User: The target is phosphohistidine phosphatase from Gammaproteobacteria.

Target sequence: MQLLLVRHAIAVDRSTAIHPDDDYQRPLTSKGRQRMREIAVYLNKLVPQIDLLATSPLLRTVQTAEILAQSFGNITPTKASLLSPGKGSDEIKTWLTSLAPTDESTYMLVGHEPDLSQLVGWLSVGVPKSVITLKKGASCLLRCKTPLEAGTCMLQWLLSYRQINLLTN

Starting minibinder: SDFGNFKDHEGILFEYEDAETGERRMVAVDPEEKDGDFAPPTREVFRKYPKFRERVEKLFRILMQ

All structures and binding effects here are computed predictions, not measurements. What do the binder replacements P31M and R55N do?

Advisor: They are expected to hurt badly. In the starting design, binder loop residue Pro31 rests against target Leu167, and Arg55, in the binder's second helix, against target Gln156. The mutant cannot be placed reliably, so its contacts are unknown, and either replacement could be responsible.

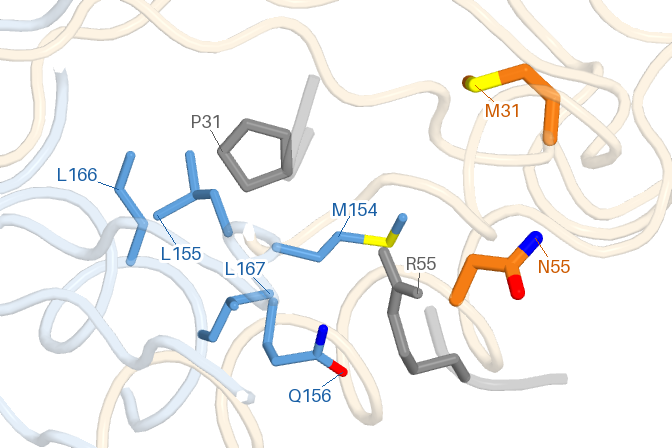
P31M and R55N overlaid on the starting pose, with old side chains gray, new ones orange, and target residues, including Gln156 and Leu167, blue. The close-ups each come from a single predicted structure, whose polar contacts are dashed; the text follows the consensus of the predictions, so the two can differ.

User: What about I62L with M64P?

Advisor: This pair is also expected to hurt greatly. In the second helix, Ile62 touches target Lys45 and Leu46, whereas Leu62 keeps only Leu46. Met64 packs against target Leu167, which Pro64 merely grazes. Despite new hydrogen bonds elsewhere, binder Leu63 loses target Leu46 and Leu159, perhaps because proline distorts the helix.

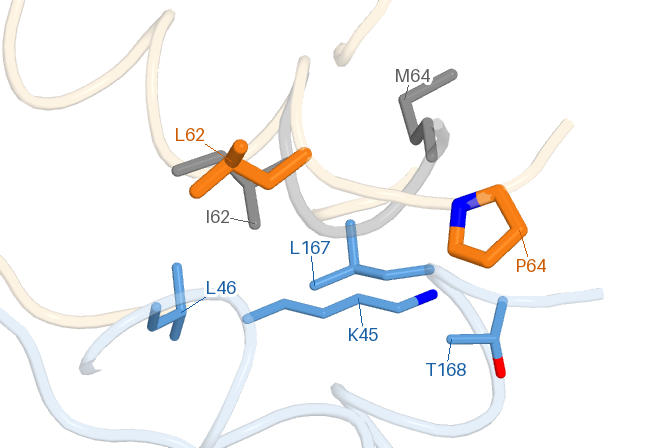
I62L and M64P beside target Lys45, Leu46 and Leu167.

User: And E15D with R24N?

Advisor: Expect them to hurt severely. Glu15, on the binder's first strand, hydrogen-bonds to the backbone of target Leu155; Arg24, on the second, does so with target Ser124 and Cys153. Both touch target Met154. No dependable pose emerges for the mutant, whose shorter side chains may not reach these partners.

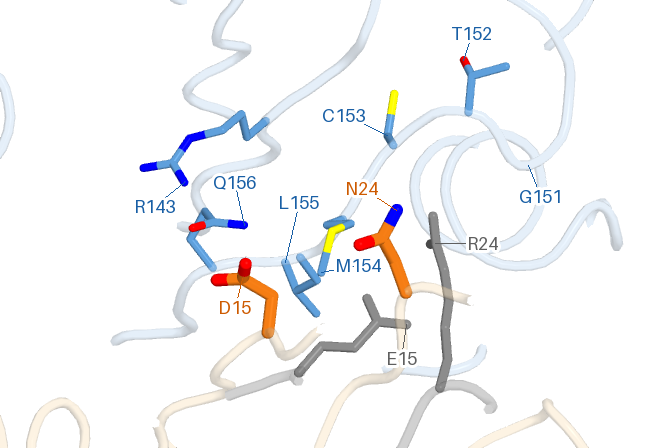
E15D and R24N near target Cys153, Met154 and Leu155.

User: How do Y16F and Q65R fare?

Advisor: They are expected to make little difference, so the starting design remains the incumbent. Either ring at binder position 16 only brushes target Met154, and the binder's last residue finds no lasting partner before or after.

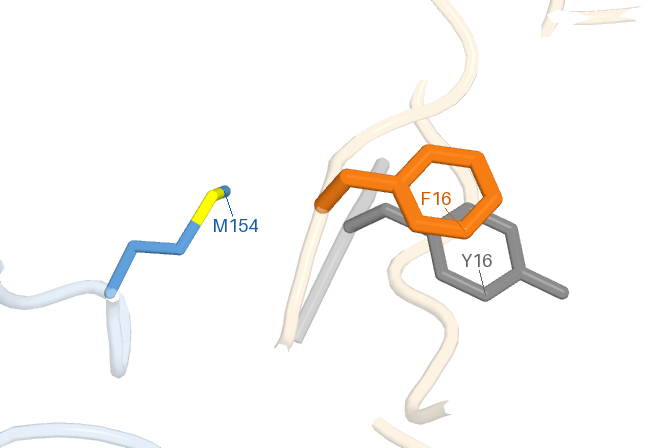
Y16F beside target Met154.

User: What happens with Y16Q and L59W?

Advisor: These are expected to hurt a great deal. Binder Tyr16 is peripheral, but Leu59 sits against target Leu46 and Trp157. Tryptophan may be too bulky there, though the mutant's placement is too uncertain to show it.

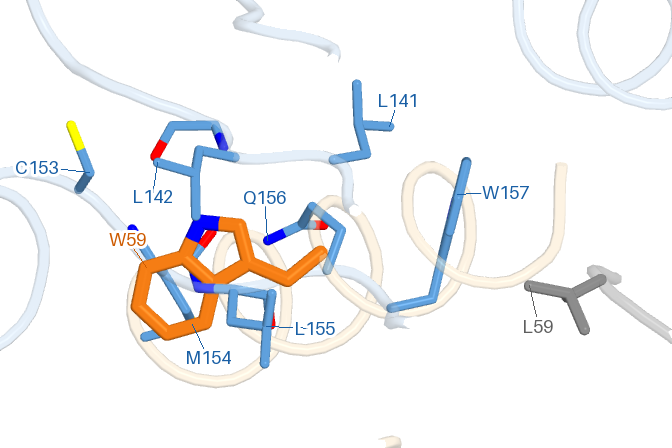
L59W overlaid on the incumbent's pose near target Gln156 and Trp157.

User: What about E15Y and R24F?

Advisor: The two aromatics are expected to hurt heavily, and they yield no trustworthy pose. The rings plausibly cannot reproduce the hydrogen bonds that binder Glu15 and Arg24 make to the target backbone around Met154.

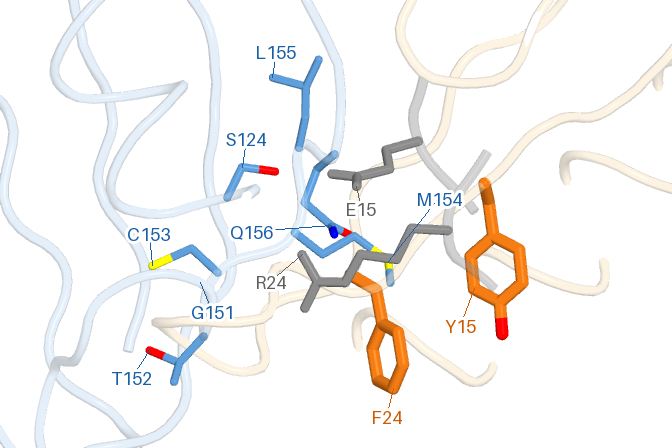
E15Y and R24F overlaid on the incumbent's pose near target Ser124, Met154 and Leu155.

User: And R24F paired with M64L?

Advisor: Again, this is expected to hurt badly. Leu64 preserves the contact with target Leu167, and Phe24 still lies against target Met154, but arginine's hydrogen bonds to target Ser124 and Cys153 vanish. Binder Phe60 also loses Leu167. This suggests that packing alone is insufficient at position 24.

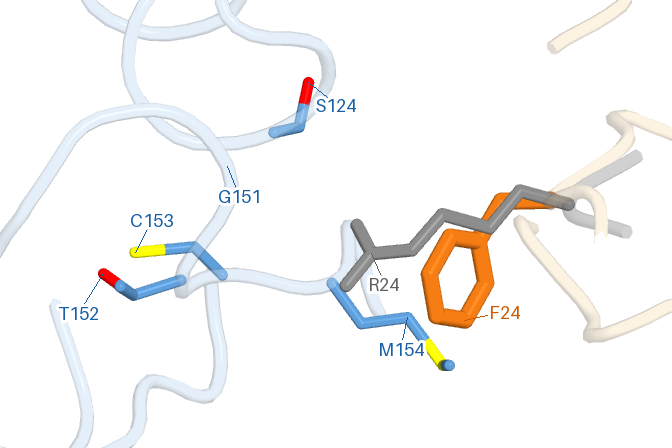
R24F with target Ser124, Cys153 and Met154.

User: What do E15K and M26E do?

Advisor: They are expected to hurt sharply, leaving the binding mode unresolved. Met26, on the binder's second strand, contacts target Ile132 and Leu155, a greasy patch probably ill suited to glutamate. The charge reversal at binder position 15 may contribute too.

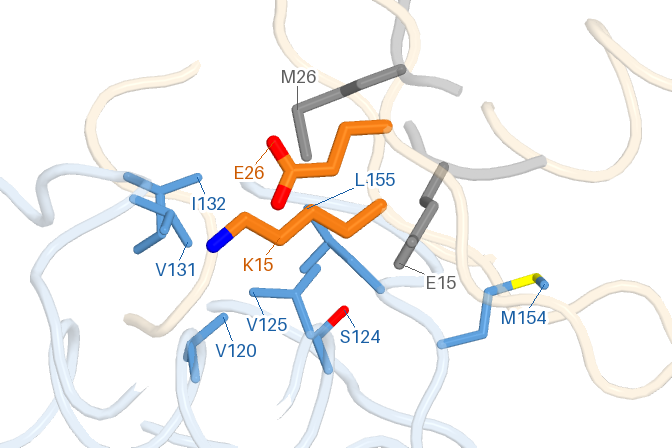
E15K and M26E overlaid on the incumbent's pose near target Ile132, Met154 and Leu155.

User: How about G36L and A39D?

Advisor: This pair is expected to help, and the mutant becomes the incumbent. Neither loop position holds a steady target contact before or after, but binder Lys34 gains a hydrogen bond to the backbone of target Asn169. The benefit may be indirect, through the loop's shape.

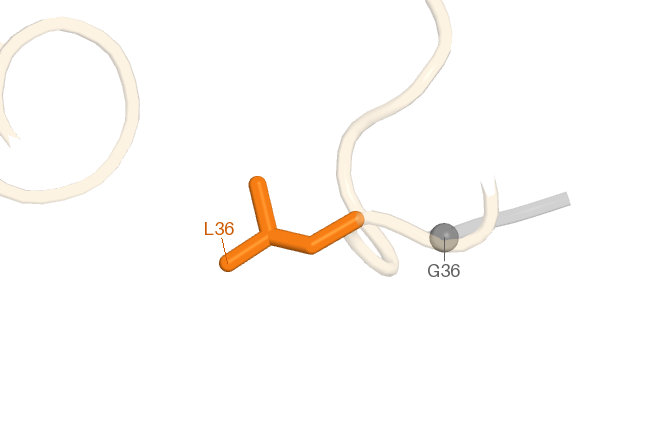
G36L, with no target residue near enough to draw.

User: On that background, what about R55N and I62L?

Advisor: Together they are expected to hurt greatly. In the incumbent, Arg55 hydrogen-bonds to target Gln156 and the Leu155 backbone, while Ile62 meets target Lys45 and Leu46. The mutant has no reliable placement; asparagine may be too short to make those bonds.

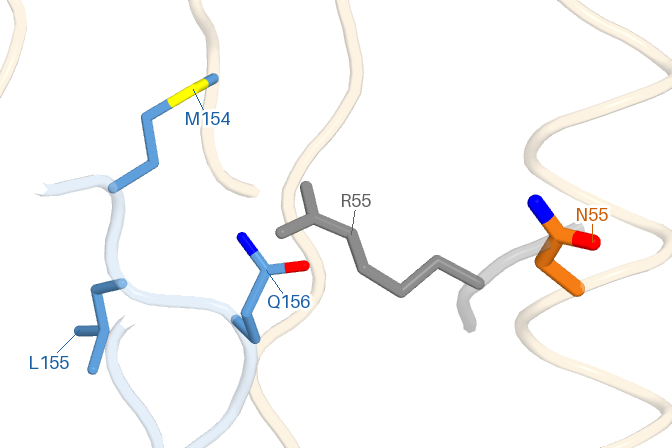
R55N near target Met154, Leu155 and Gln156.

User: And F14I with R55P?

Advisor: These replacements are expected to hurt severely. Binder Phe14 lies against target Trp157, and isoleucine removes its ring. Proline lacks Arg55's hydrogen-bonding groups and may bend the binder's helix. Without a credible mutant pose, both explanations remain inferences.

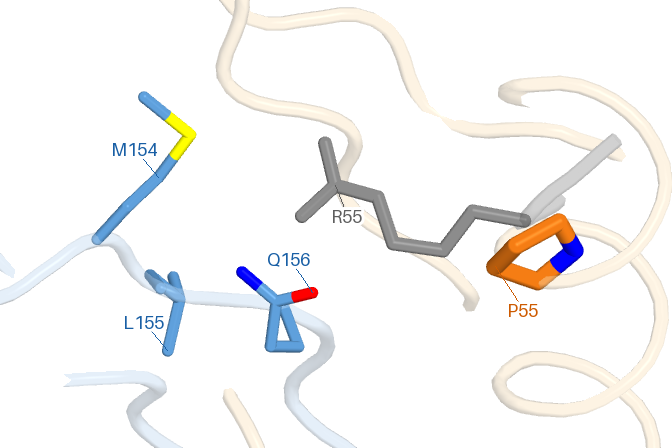
R55P overlaid on the incumbent's pose near target Leu155 and Gln156.

User: What comes of E15M and F52L?

Advisor: They are expected to help, and both carry forward into the new incumbent. Met15 gives up glutamate's side-chain hydrogen bonds to target Ser124 and Leu155, but keeps the backbone pairing with Leu155 and packs against Ser124, Met154 and Leu155. A flexible, uncharged chain may suit this largely nonpolar spot. Binder position 52 has no stable target contact either way, though its contribution cannot be excluded.

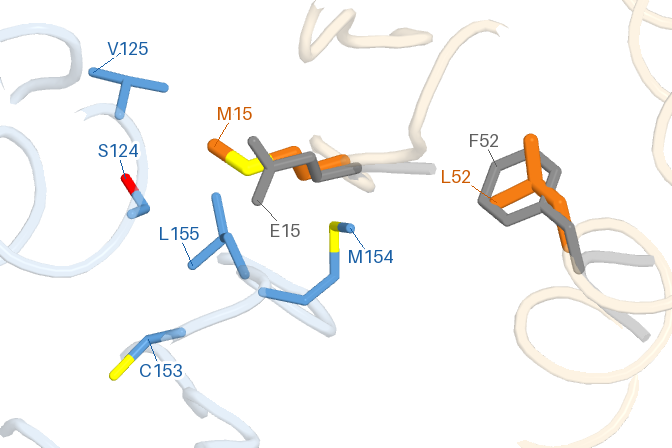
E15M and F52L, with target Ser124, Met154 and Leu155.

User: What about F6Y and E23K?

Advisor: No appreciable change is expected, and the incumbent stays. Binder Phe6 skims target Val131, and Tyr6 adds only a glancing touch on Ile132. Binder position 23 engages the target with neither charge.

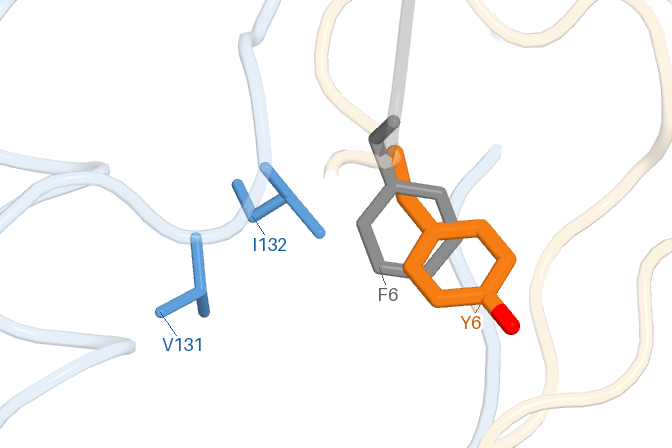
F6Y beside target Val131 and Ile132.

User: And F6Y with N5D?

Advisor: The expected effect is neutral, so neither is kept. Tyr6 gains a backbone hydrogen bond with target Val131, Asp5 now grazes that residue, and binder Met15 picks up target Val125. The contacts do not explain why these additions bring no benefit.

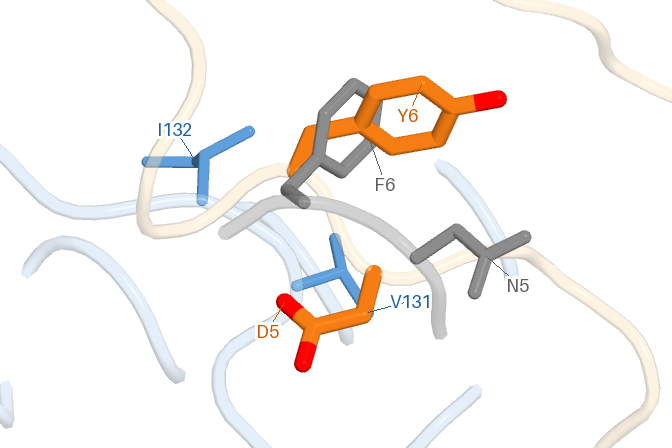
N5D and F6Y beside target Val131 and Ile132.

User: How do L13S and Y16R fare?

Advisor: They are expected to hurt badly, and the mutant's position is uncertain. Binder Leu13 both pairs its backbone with target Leu158 and packs against it. Serine probably sacrifices that packing and may loosen the strand, while arginine adds a charge where Tyr16 brushes target Met154.

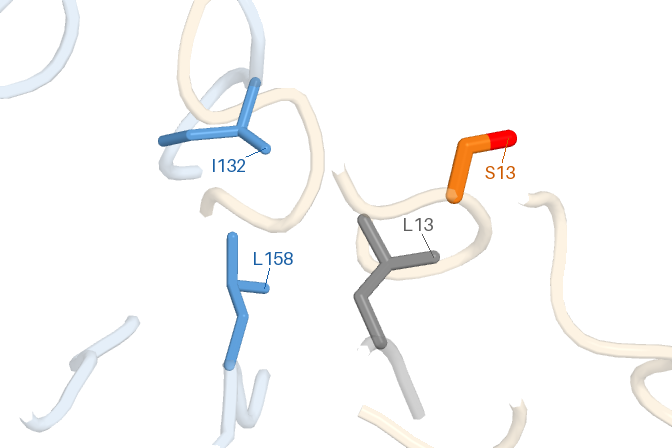
L13S overlaid on the incumbent's pose near target Ile132 and Leu158.

User: What about R24G and Q65F?

Advisor: Expect this pair to hurt heavily. Binder Arg24 now bonds to the backbones of target Ser124, Gly151 and Cys153, whereas Gln65 hardly reaches target Lys45. Losing the arginine seems the likelier cause, although no firm pose confirms it.

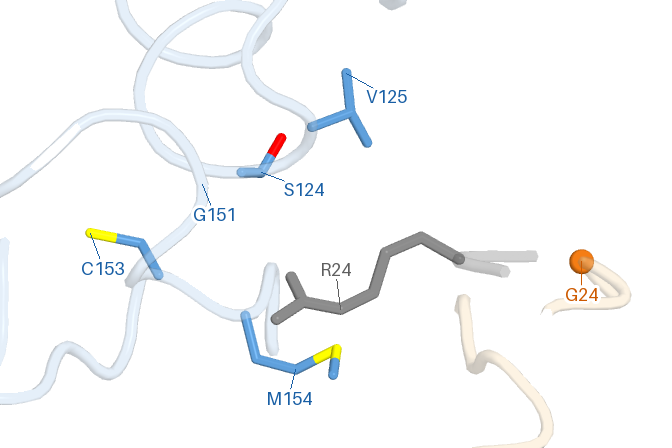
R24G overlaid on the incumbent's pose near target Ser124, Gly151 and Cys153.

User: And L59R with L63A?

Advisor: These are expected to hurt a great deal, with no convincing pose. Between them, the two binder leucines cover target Tyr42, Leu46, Trp157 and Leu167. Adding a charge and shrinking a side chain probably spoils the fit to that hydrophobic surface.

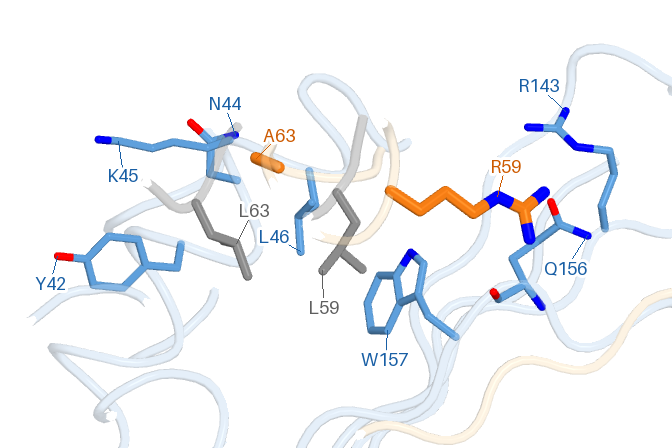
L59R and L63A overlaid on the incumbent's pose near target Tyr42, Leu46 and Trp157.

User: What do I12F and L63Y do?

Advisor: They are expected to hurt greatly. Phe12 retains isoleucine's contacts with target Leu159 and Gln163 and adds Leu167, and binder Glu10 gains a salt bridge to target Arg162. However, Tyr63 leaves target Tyr42 and Leu46 and lies against Leu167 and Thr168, suggesting that the ring does not fit leucine's niche.

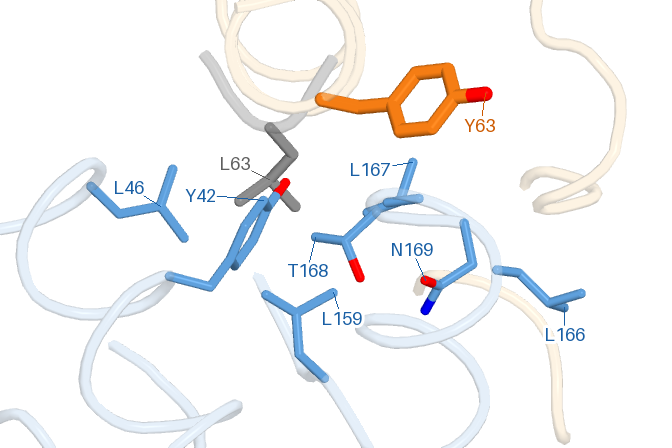
L63Y with target Tyr42, Leu46, Leu167 and Thr168.

User: How about M15I and E32L?

Advisor: This pair is expected to hurt, though less drastically. Ile15 keeps target Met154 and Leu155 but loses Ser124, perhaps because it is shorter than methionine. In the binder's loop, Glu32 rests on target Leu166, which Leu32 scarcely reaches.

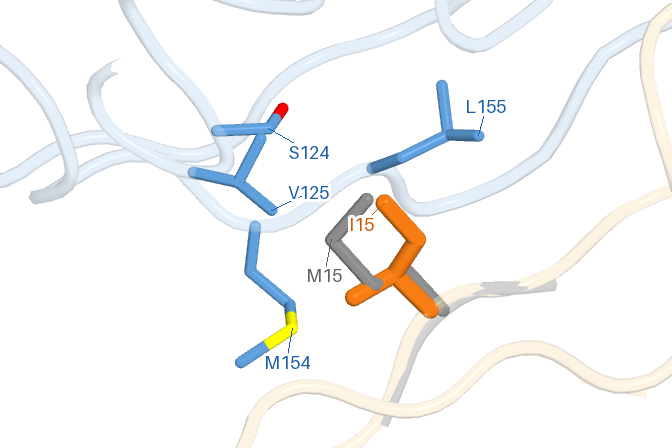
M15I beside target Ser124, Met154 and Leu155.

User: Which design is best overall?

Advisor: The best predicted binder carries E15M, G36L, A39D and F52L, and its interface is modelled with confidence.

Final sequence: SDFGNFKDHEGILFMYEDAETGERRMVAVDPEEKDLDFDPPTREVFRKYPKLRERVEKLFRILMQ

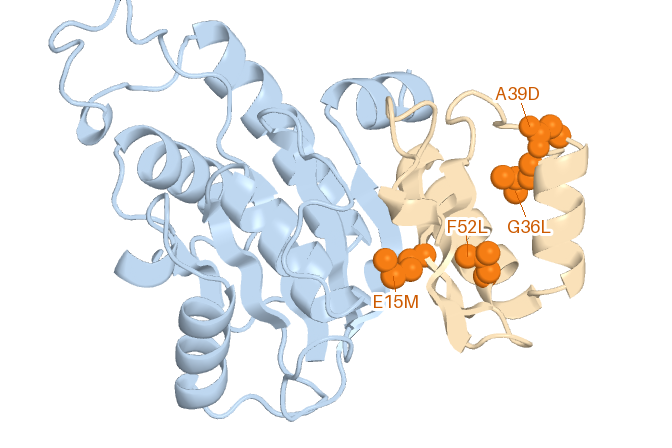
The final complex, with the target pale blue, the binder pale orange and side chains that differ from the start as orange spheres.

User: What does this target want from a binder?

Advisor: The predictions favor a strand whose positions 13 and 15 pair with the backbone of target Leu158 and Leu155. Nonpolar binder residues surround that pairing: Ile12, Leu13, Phe14, Met26 and a long, flexible Met15. Binder Arg24 and Arg55 supply far-reaching hydrogen bonds to the target backbone, as Lys34 does near the target's C-terminus.

On the second helix, they favor aliphatic Leu59, Ile62 and Leu63 against the target patch around Tyr42, Leu46, Trp157 and Leu167. Binder positions 5, 6 and 23 appear more tolerant.

Because the replacements come in pairs, individual preferences are inferred. Still, the predictions argue against removing either arginine, putting proline in the second helix, placing large rings at 59 or 63, or introducing charged or small side chains at the hydrophobic contacts of 13, 26, 59 and 63.